User: Which surface of GrdX, a protein from Coprothermobacter, does this minibinder cover?

Target sequence: MVVTNNKKVLETYPNQVQFIEGSVLDVFLQCEQLLKEGYDLVTHPLSGNLQVSKTPFKSVVLERSNENVQPKSLELIRLCIEKVKEGQPISYPDAVLEDFAFLDLELIKEPLEELL

Starting binder sequence: SPAYTKEQLRELIKQVAIIIINAPFINGGAAEKVKRNVFEFLKERVKNFPELYEEYKEVEKLLQ

In silico complex, binder last:
Amino acid sequence: MVVTNNKKVLETYPNQVQFIEGSVLDVFLQCEQLLKEGYDLVTHPLSGNLQVSKTPFKSVVLERSNENVQPKSLELIRLCIEKVKEGQPISYPDAVLEDFAFLDLELIKEPLEELL
Amino acid sequence: SPAYTKEQLRELIKQVAIIIINAPFINGGAAEKVKRNVFEFLKERVKNFPELYEEYKEVEKLLQ
């Protein structure tokens, strides 16, 4: 399963997506909730961008676990939440948004497809 | 290609460089495919901005 605000990801994997109409912060808050419910991270929430507040889209791959809540995954998502809150979002033209949406999709394609 | 400003393209170059540097820590053996895909994507956009060619070449060096 992938939690995302990226419509390109929704269009590519319509049956694997929990779509978030919102910001990157909203994506991370949903990931935190799923981690509390026994999901675990398959992909790293920062996925190659430490300035996460400047990224308009984020996709995080999770899978259900039969284990207890993973404390390190919770610590990680909470750090990501704080990082995105610290920054100021940037507004981009539609053409630039399309390119960021493409890059976000590329980061999670293979991890997501390995679960199918 | 999209109508980028020079500043917007410089930010895109930085984002691609970050992805390439961190690809080995992203799940699976797909790191090399991801690196090539995002580099080819960048290559297409930089064609129209010769003043950014040195920055583009620094990203190219990150491919191993």
């Amino acid at each position: 399963m992938v939690v995302t605000n990226n419509k390109k990801v929704l269009e590519t994997y319509p049956n694997q997506v929990q779509f978030i109409e919102g910001s990157v912060l909203d994506v991370f808050l949903q990931c935190e909730q799923l981690l509390k419910e026994g999901y675990d991270l398959v992909t790293h929430p920062l996925s190659g961008n430490l300035q996460v507040s400047k990224t308009p889209f984020k996709s995080v791959v999770l899978e259900r676990s039969n284990e207890n809540v993973q404390p390190k995954s919770l610590e990680l998502i909470r750090l990501c939440i704080e990082k995105v809150k610290e920054g100021q979002p940037i507004s981009y033209p539609d053409a630039v948004l399309e390119d960021f949406a493409f890059l976000d999709l590329e980061l999670i394609k293979e991890p997501l497809e390995e679960l199918l | 290609s999209p109508a980028y400003t020079k500043e917007q393209l410089r930010e895109l170059i930085k984002q691609v460089a970050i992805i390439i540097i961190n690809a080995p820590f992203i799940n699976g053996g797909a790191a090399e495919k991801v690196k090539r895909n995002v580099f080819e994507f960048l290559k297409e956009r930089v064609k129209n901005f010769p003043e950014l060619y040195e920055e583009y070449k620094e990203v190219e060096k990150l491919l191993q």

Advisor: The site spans a helical stretch of the target, from Ala95 to Pro111, and loops around Gly48 and Tyr92. The structures are computed, so every effect on binding is a prediction, not a measurement.

User: What does Q15R+N27S do to the starting binder?

Advisor: The start has no reliable pose, so Gln15 and Asn27 have no assignable partners. Predicted binding is essentially unchanged. The mutant's placement is equally uncertain, and the start remains the working design.

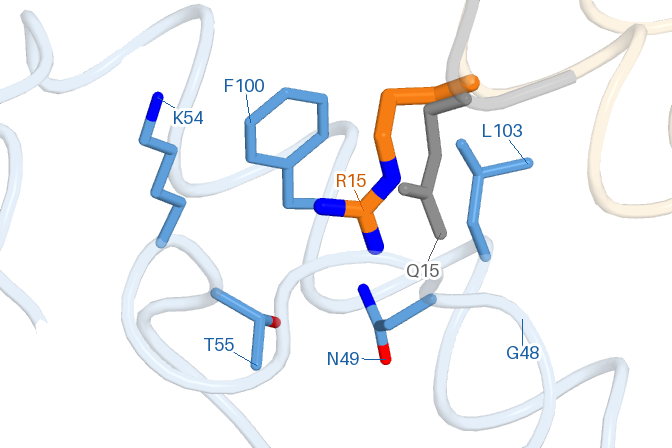
Q15R near the target's Asn49, Thr55 and Phe100, with the old side chain gray, the new one orange and target residues blue. These views use one predicted model apiece and draw its polar contacts as dashes; the text follows the consensus of the predictions, so the two can differ.

User: What about F41M+R45F?

Advisor: The binder's Phe41 and Arg45, in helix 2, also lack dependable contacts. This pair is predicted to diminish binding and is dropped. With neither pose settled, contacts cannot say why.

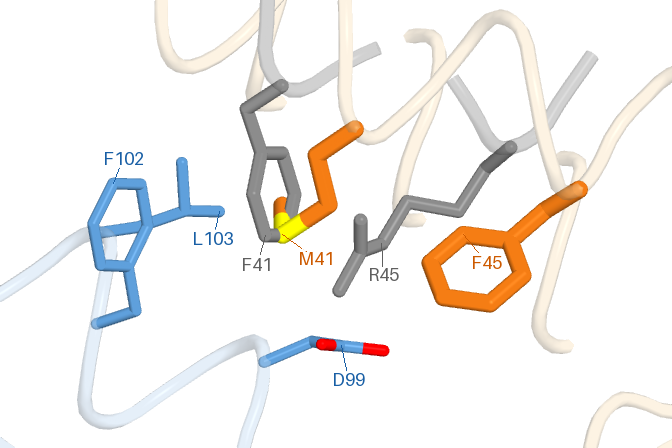
F41M+R45F beside the target's Asp99, Phe102 and Leu103.

User: And F41L alone?

Advisor: It replaces the same unplaced Phe41. The mutant is predicted to bind far more tightly and becomes the working design. A credible pose emerges, with Leu41 against the target's Asp99, Phe102 and Leu103. Compact, branched leucine probably fits this largely hydrophobic patch better than a rigid ring.

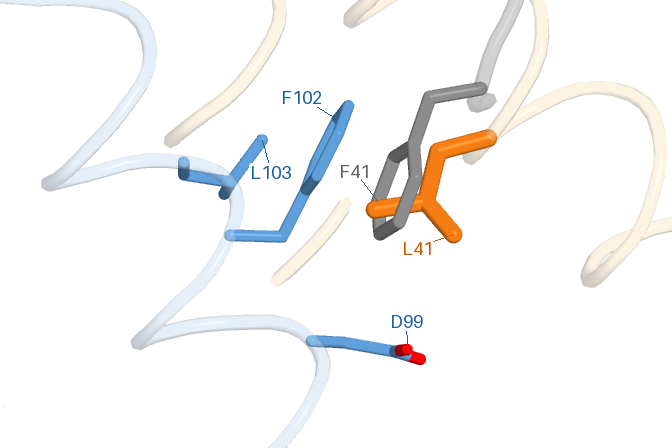
F41L with the target's Asp99, Phe102 and Leu103.

User: How does I18D+N22E fare?

Advisor: In helix 1, Ile18 rests on the target's Gly48 and Asn49, while Asn22 has no consistent partner. The pair is predicted to boost binding greatly and is carried forward. Asp18 adds a hydrogen bond to the backbone of the target's Leu50, and Glu22 bonds to that of Gly48 while touching Ser47. Carboxylates plausibly suit the loop's exposed backbone amides, though neither mutation earns separate credit.

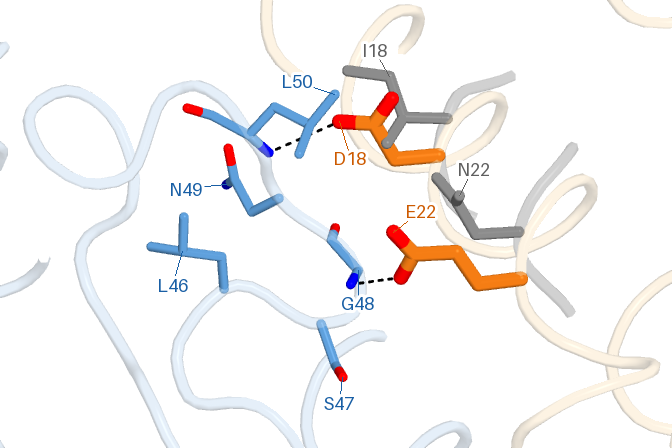
I18D+N22E along the target's loop from Leu46 to Leu50.

User: What happens with I26S?

Advisor: Ile26, late in helix 1, lies against the target's Ser47, Leu107 and Pro111. Serine is predicted to diminish binding sharply, so isoleucine stays. Ser26 hydrogen-bonds to the target's Glu110, apparently poor compensation for the lost nonpolar packing.

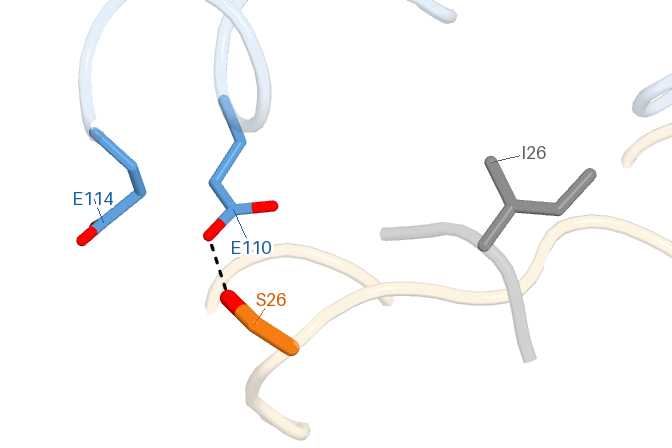
I26S near the target's Glu110 and Glu114, with the old binder overlaid on the new pose.

User: And E11I+K14S?

Advisor: In helix 1, Glu11 touches the target's Lys54 and Ile90, and Lys14 makes no lasting contact. This mutant is predicted to bind more tightly and becomes the working design. Ile11 keeps both partners and adds the target's Phe100, while Ser14 hydrogen-bonds to its Gln51. Either gain may outweigh the hydrogen bonds that the binder's Gln15 loses to the target's Asn49 and Thr55.

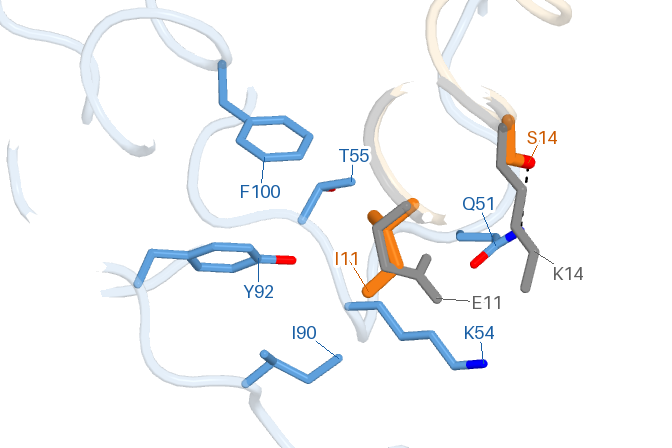
E11I+K14S among the target's Gln51, Lys54, Ile90 and Phe100.

User: What does Y4H+D18I do?

Advisor: Tyr4, in the binder's opening loop, covers the target's Val96 and hydrogen-bonds to Asp99; Asp18 bonds to the target's Leu50 backbone. Much weaker binding is predicted, and the pair is dropped. His4 keeps the Asp99 bond, but Ile18 cannot hydrogen-bond through its side chain. That loss is a plausible cause, although histidine may contribute.

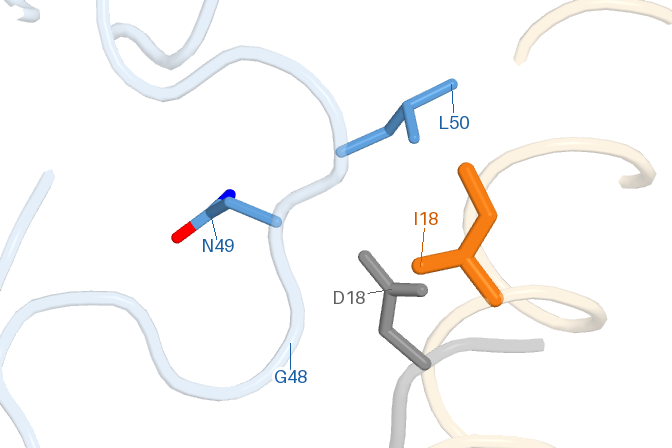
D18I beside the target's Gly48, Asn49 and Leu50.

User: How about E22Q+N27D?

Advisor: Glu22 holds the target's Gly48 backbone. Asn27, in helix 1, hydrogen-bonds to the target's Glu110 and Leu107 backbone. The pair is predicted to diminish binding severely and is discarded. Gln22 preserves glutamate's contacts, whereas Asp27 loses both bonds and puts negative charge near the target's Glu110 and Glu114. Repulsion is a likely factor, though the charge lost at 22 could matter too.

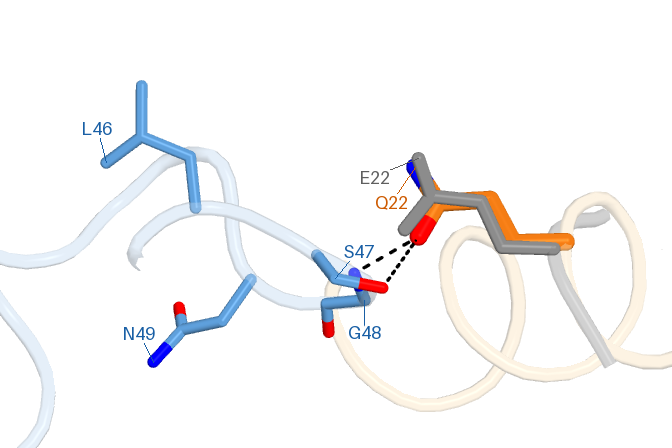
E22Q next to the target's Ser47 and Gly48.

User: And E22T+L41Y?

Advisor: Glu22 touches the target's Ser47 and Gly48, and Leu41 its Asp99, Phe102 and Leu103. This mutant is predicted to bind much more weakly and is not kept. Thr22 retains the backbone bond but loses Ser47; Tyr41 bonds to Asp99 but leaves Leu103. The ring may fit poorly, as phenylalanine apparently does, though threonine could share the blame.

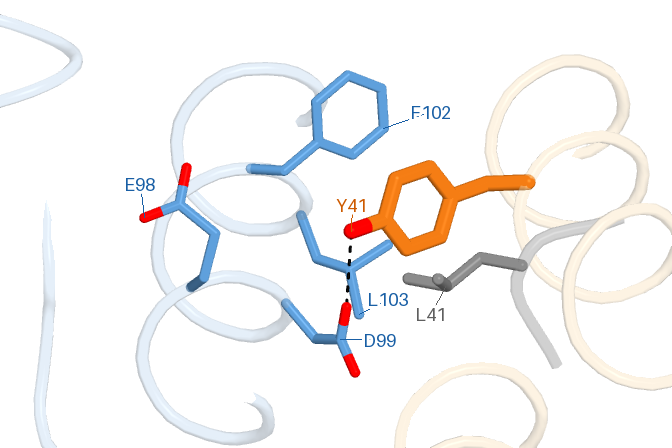
L41Y with the target's Asp99, Phe102 and Leu103.

User: What comes of L12V+L41R?

Advisor: Leu12, in helix 1, meets the target's Phe100 and Leu103, sharing the latter with Leu41. The pair is predicted to diminish binding greatly, so both leucines stay. Val12 touches only the target's Asp99, and Arg41 forms a salt bridge there while keeping Phe102. Both abandon Leu103, suggesting that an ion pair cannot replace this hydrophobic packing.

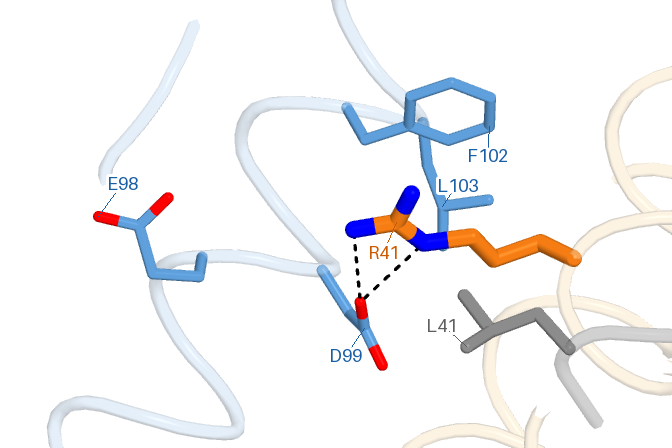
L41R near the target's Asp99, Phe102 and Leu103.

User: What about Y4E+V34G?

Advisor: Tyr4 engages the target's Val96 and Asp99, while Val34, in helix 2, only grazes its Glu106 and Glu110. Predicted binding is far weaker, and the mutant is set aside. Glu4 finds no stable partner and the pose shifts. Losing the ring probably hurts, and glycine may also loosen the helix.

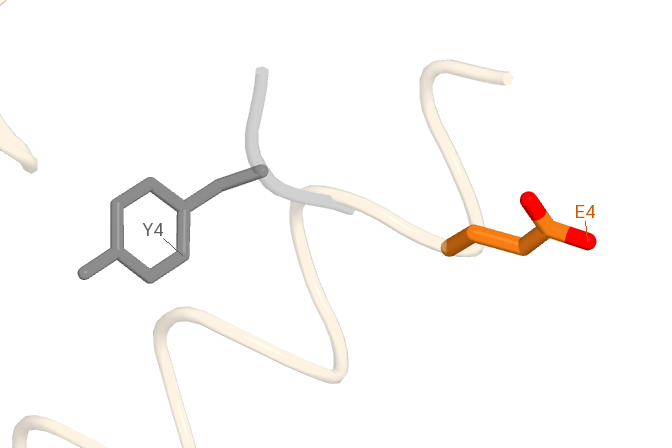
Y4E, with the old binder overlaid on the new pose and no target residue close enough to draw.

User: And L12I+E22K?

Advisor: Leu12 sits on the target's Phe100 and Leu103, and Glu22 on its Ser47 and Gly48. The mutant is predicted to bind far more weakly and is dropped. Ile12 keeps both partners, but Lys22 loses the backbone bond and moves to the target's Leu50. Lysine cannot accept a hydrogen bond, making it the likelier cause, though isoleucine's different shape may count.

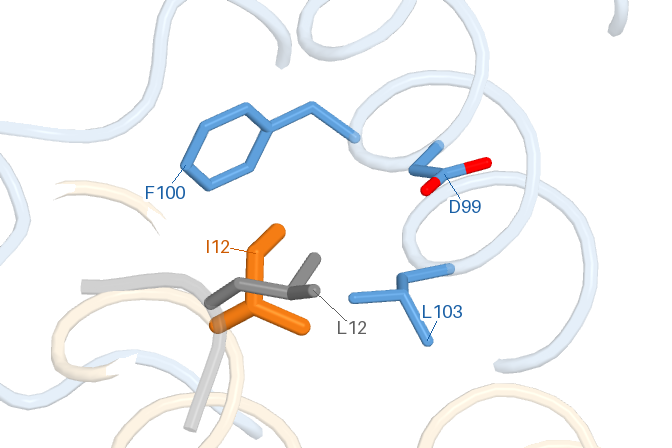
L12I against the target's Phe100 and Leu103.

User: How does E7P+D18E do?

Advisor: Glu7, early in helix 1, just brushes the target's Ile90, and Asp18 bonds to its Leu50 backbone. Predicted binding holds about level, so the working design stands. Pro7 has no regular contact, while Glu18 bonds to the backbone of the target's Asn49 and Leu50. Either acid seems able to serve this loop.

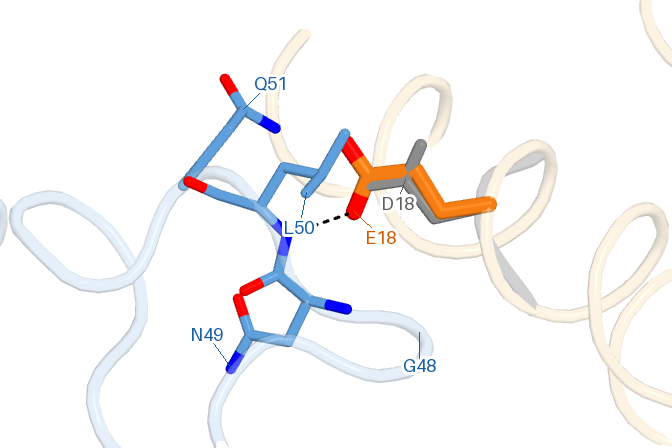
D18E alongside the target's Gly48, Asn49 and Leu50.

User: What does N27G do?

Advisor: Asn27 hydrogen-bonds to the target's Leu107 backbone and Glu110. Glycine is predicted to diminish binding and is not adopted. It scarcely reaches Glu110, so the lost bonds probably matter, perhaps along with added flexibility.

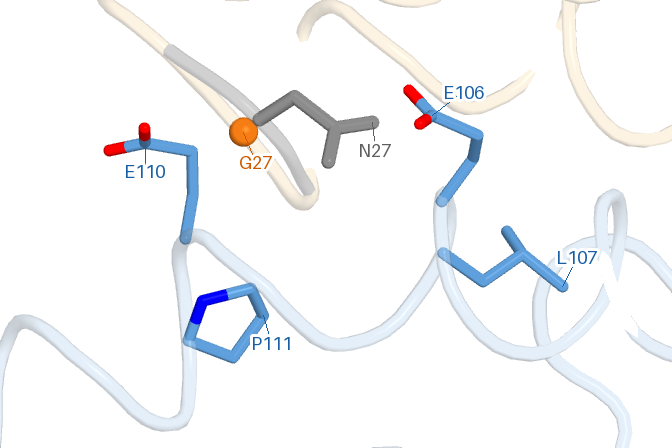
N27G near the target's Leu107 and Glu110.

User: And Q8Y+N27P?

Advisor: Gln8, in helix 1, bonds to the target's Ser91 backbone and touches Tyr92; Asn27 holds its Leu107 and Glu110. Binding is predicted to stay much the same, and the working design is retained. Tyr8 keeps the bond and spreads over the target's Ile90, Tyr92, Pro93 and Val96, while Pro27 loses asparagine's bonds. A gain may be cancelling a loss.

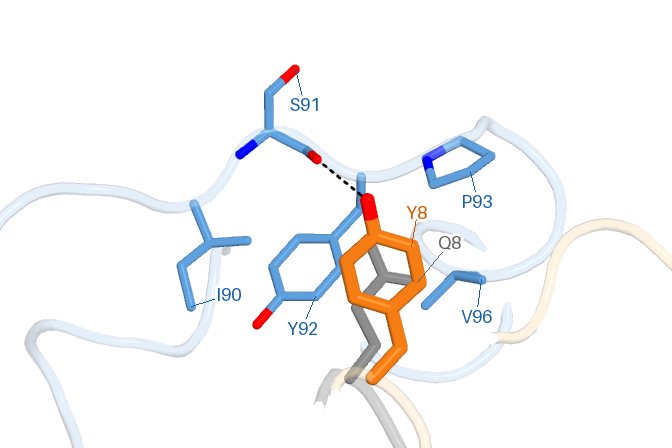
Q8Y with the target's Ile90, Ser91, Tyr92, Pro93 and Val96.

User: What about Y4T?

Advisor: Tyr4 packs against the target's Val96 and bonds to Asp99. The mutant is predicted to bind more weakly, so tyrosine stays. Thr4 makes no persistent contact, presumably because it is too short to bridge the gap.

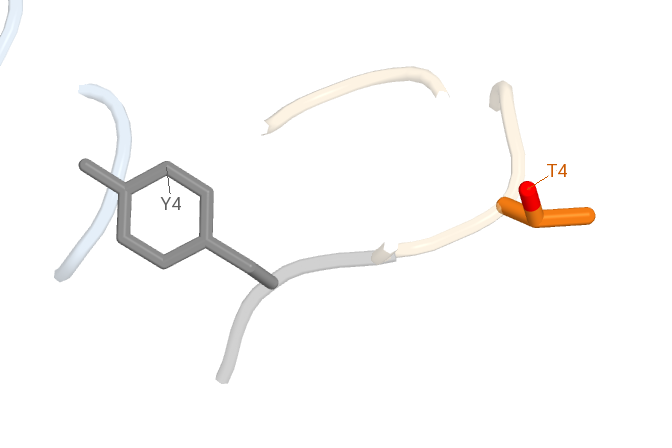
Y4T, with the old binder superimposed on the new pose and no target residue near enough to show.

User: And R45H?

Advisor: The binder's Arg45 forms a salt bridge with the target's Asp99. Histidine is predicted to diminish binding and is passed over. It manages a hydrogen bond to Asp99, but the binder's Leu41 slips off the target's Phe102. Arginine's reach and charge probably suit this spot better.

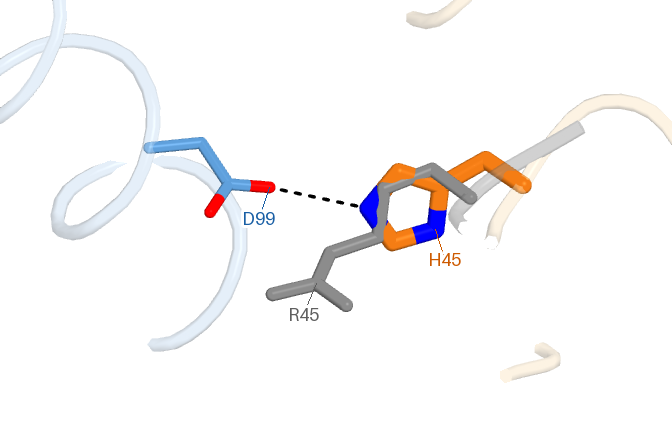
R45H facing the target's Asp99.

User: How does V16I+N27S fare?

Advisor: Val16, in helix 1, touches the target's Leu103, and Asn27 bonds to its Leu107 and Glu110. Weaker binding is predicted, and neither mutation is kept. Ile16 still meets Leu103, but Ser27 loses both bonds. That resembles the glycine mutant, although the bulkier isoleucine could play a part.

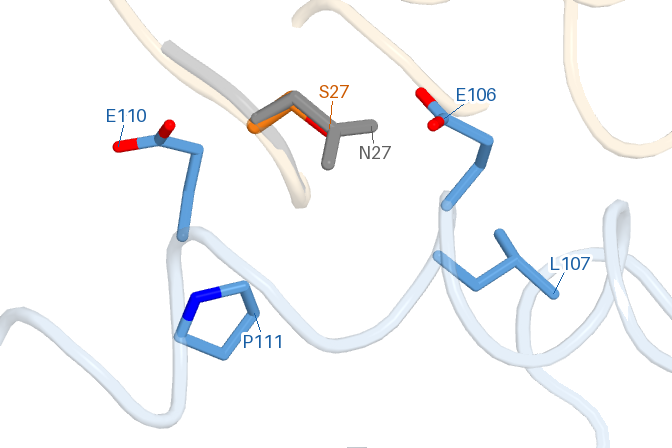
N27S near the target's Leu107 and Glu110.

User: What happens with I11Y+L41K?

Advisor: Ile11 contacts the target's Lys54, Ile90 and Phe100, and Leu41 its Asp99, Phe102 and Leu103. The mutant is predicted to bind much more weakly and is dropped. Tyr11 hydrogen-bonds to the target's Asn49, Gln51 and Thr55, while Lys41 pairs with Asp99 and loses Leu103. The pose shifts, so the new polar contacts may come at the cost of the hydrophobic fit.

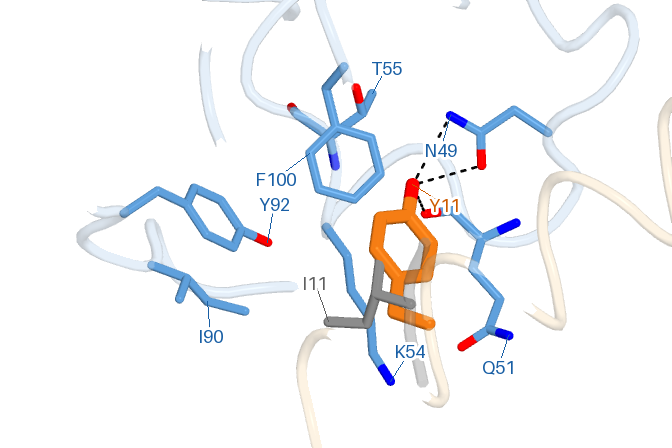
I11Y among the target's Asn49, Gln51, Lys54, Thr55 and Phe100.

User: Which design is best overall?

Advisor: The one carrying E11I+K14S+I18D+N22E+F41L. It is predicted to bind far more tightly than the start, with a confidently modeled interface.

Final sequence: SPAYTKEQLRILISQVADIIIEAPFINGGAAEKVKRNVFELLKERVKNFPELYEEYKEVEKLLQ

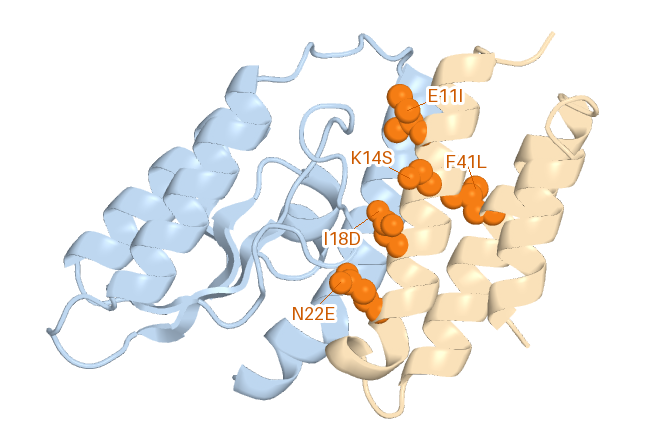
The final complex, with the target pale blue, the binder pale orange and side chains that differ from the start as orange spheres.

User: So what does this target want from a binder?

Advisor: The predictions favor aliphatic side chains over the target's Phe100, Phe102, Leu103, Leu107 and Pro111, supplied by the binder's Ile11, Leu12, Val16, Ile19, Ile26, Val38 and Leu41. Single mutations support Leu41 and Ile26 most directly.

Around that core, they favor hydrogen-bond acceptors for the target's Gly48 and Leu50 backbone: Asp or Glu at binder position 18 and Glu at 22. The binder's Tyr4 and Arg45 engage the target's Asp99, and its Asn27 holds Glu110.

They disfavor short side chains at binder positions 4 and 26, and glycine at 27. With less certainty, since these come from paired mutations, they also disfavor rings or charges at 41, lysine at 22, and an acid at 27 facing the target's glutamates.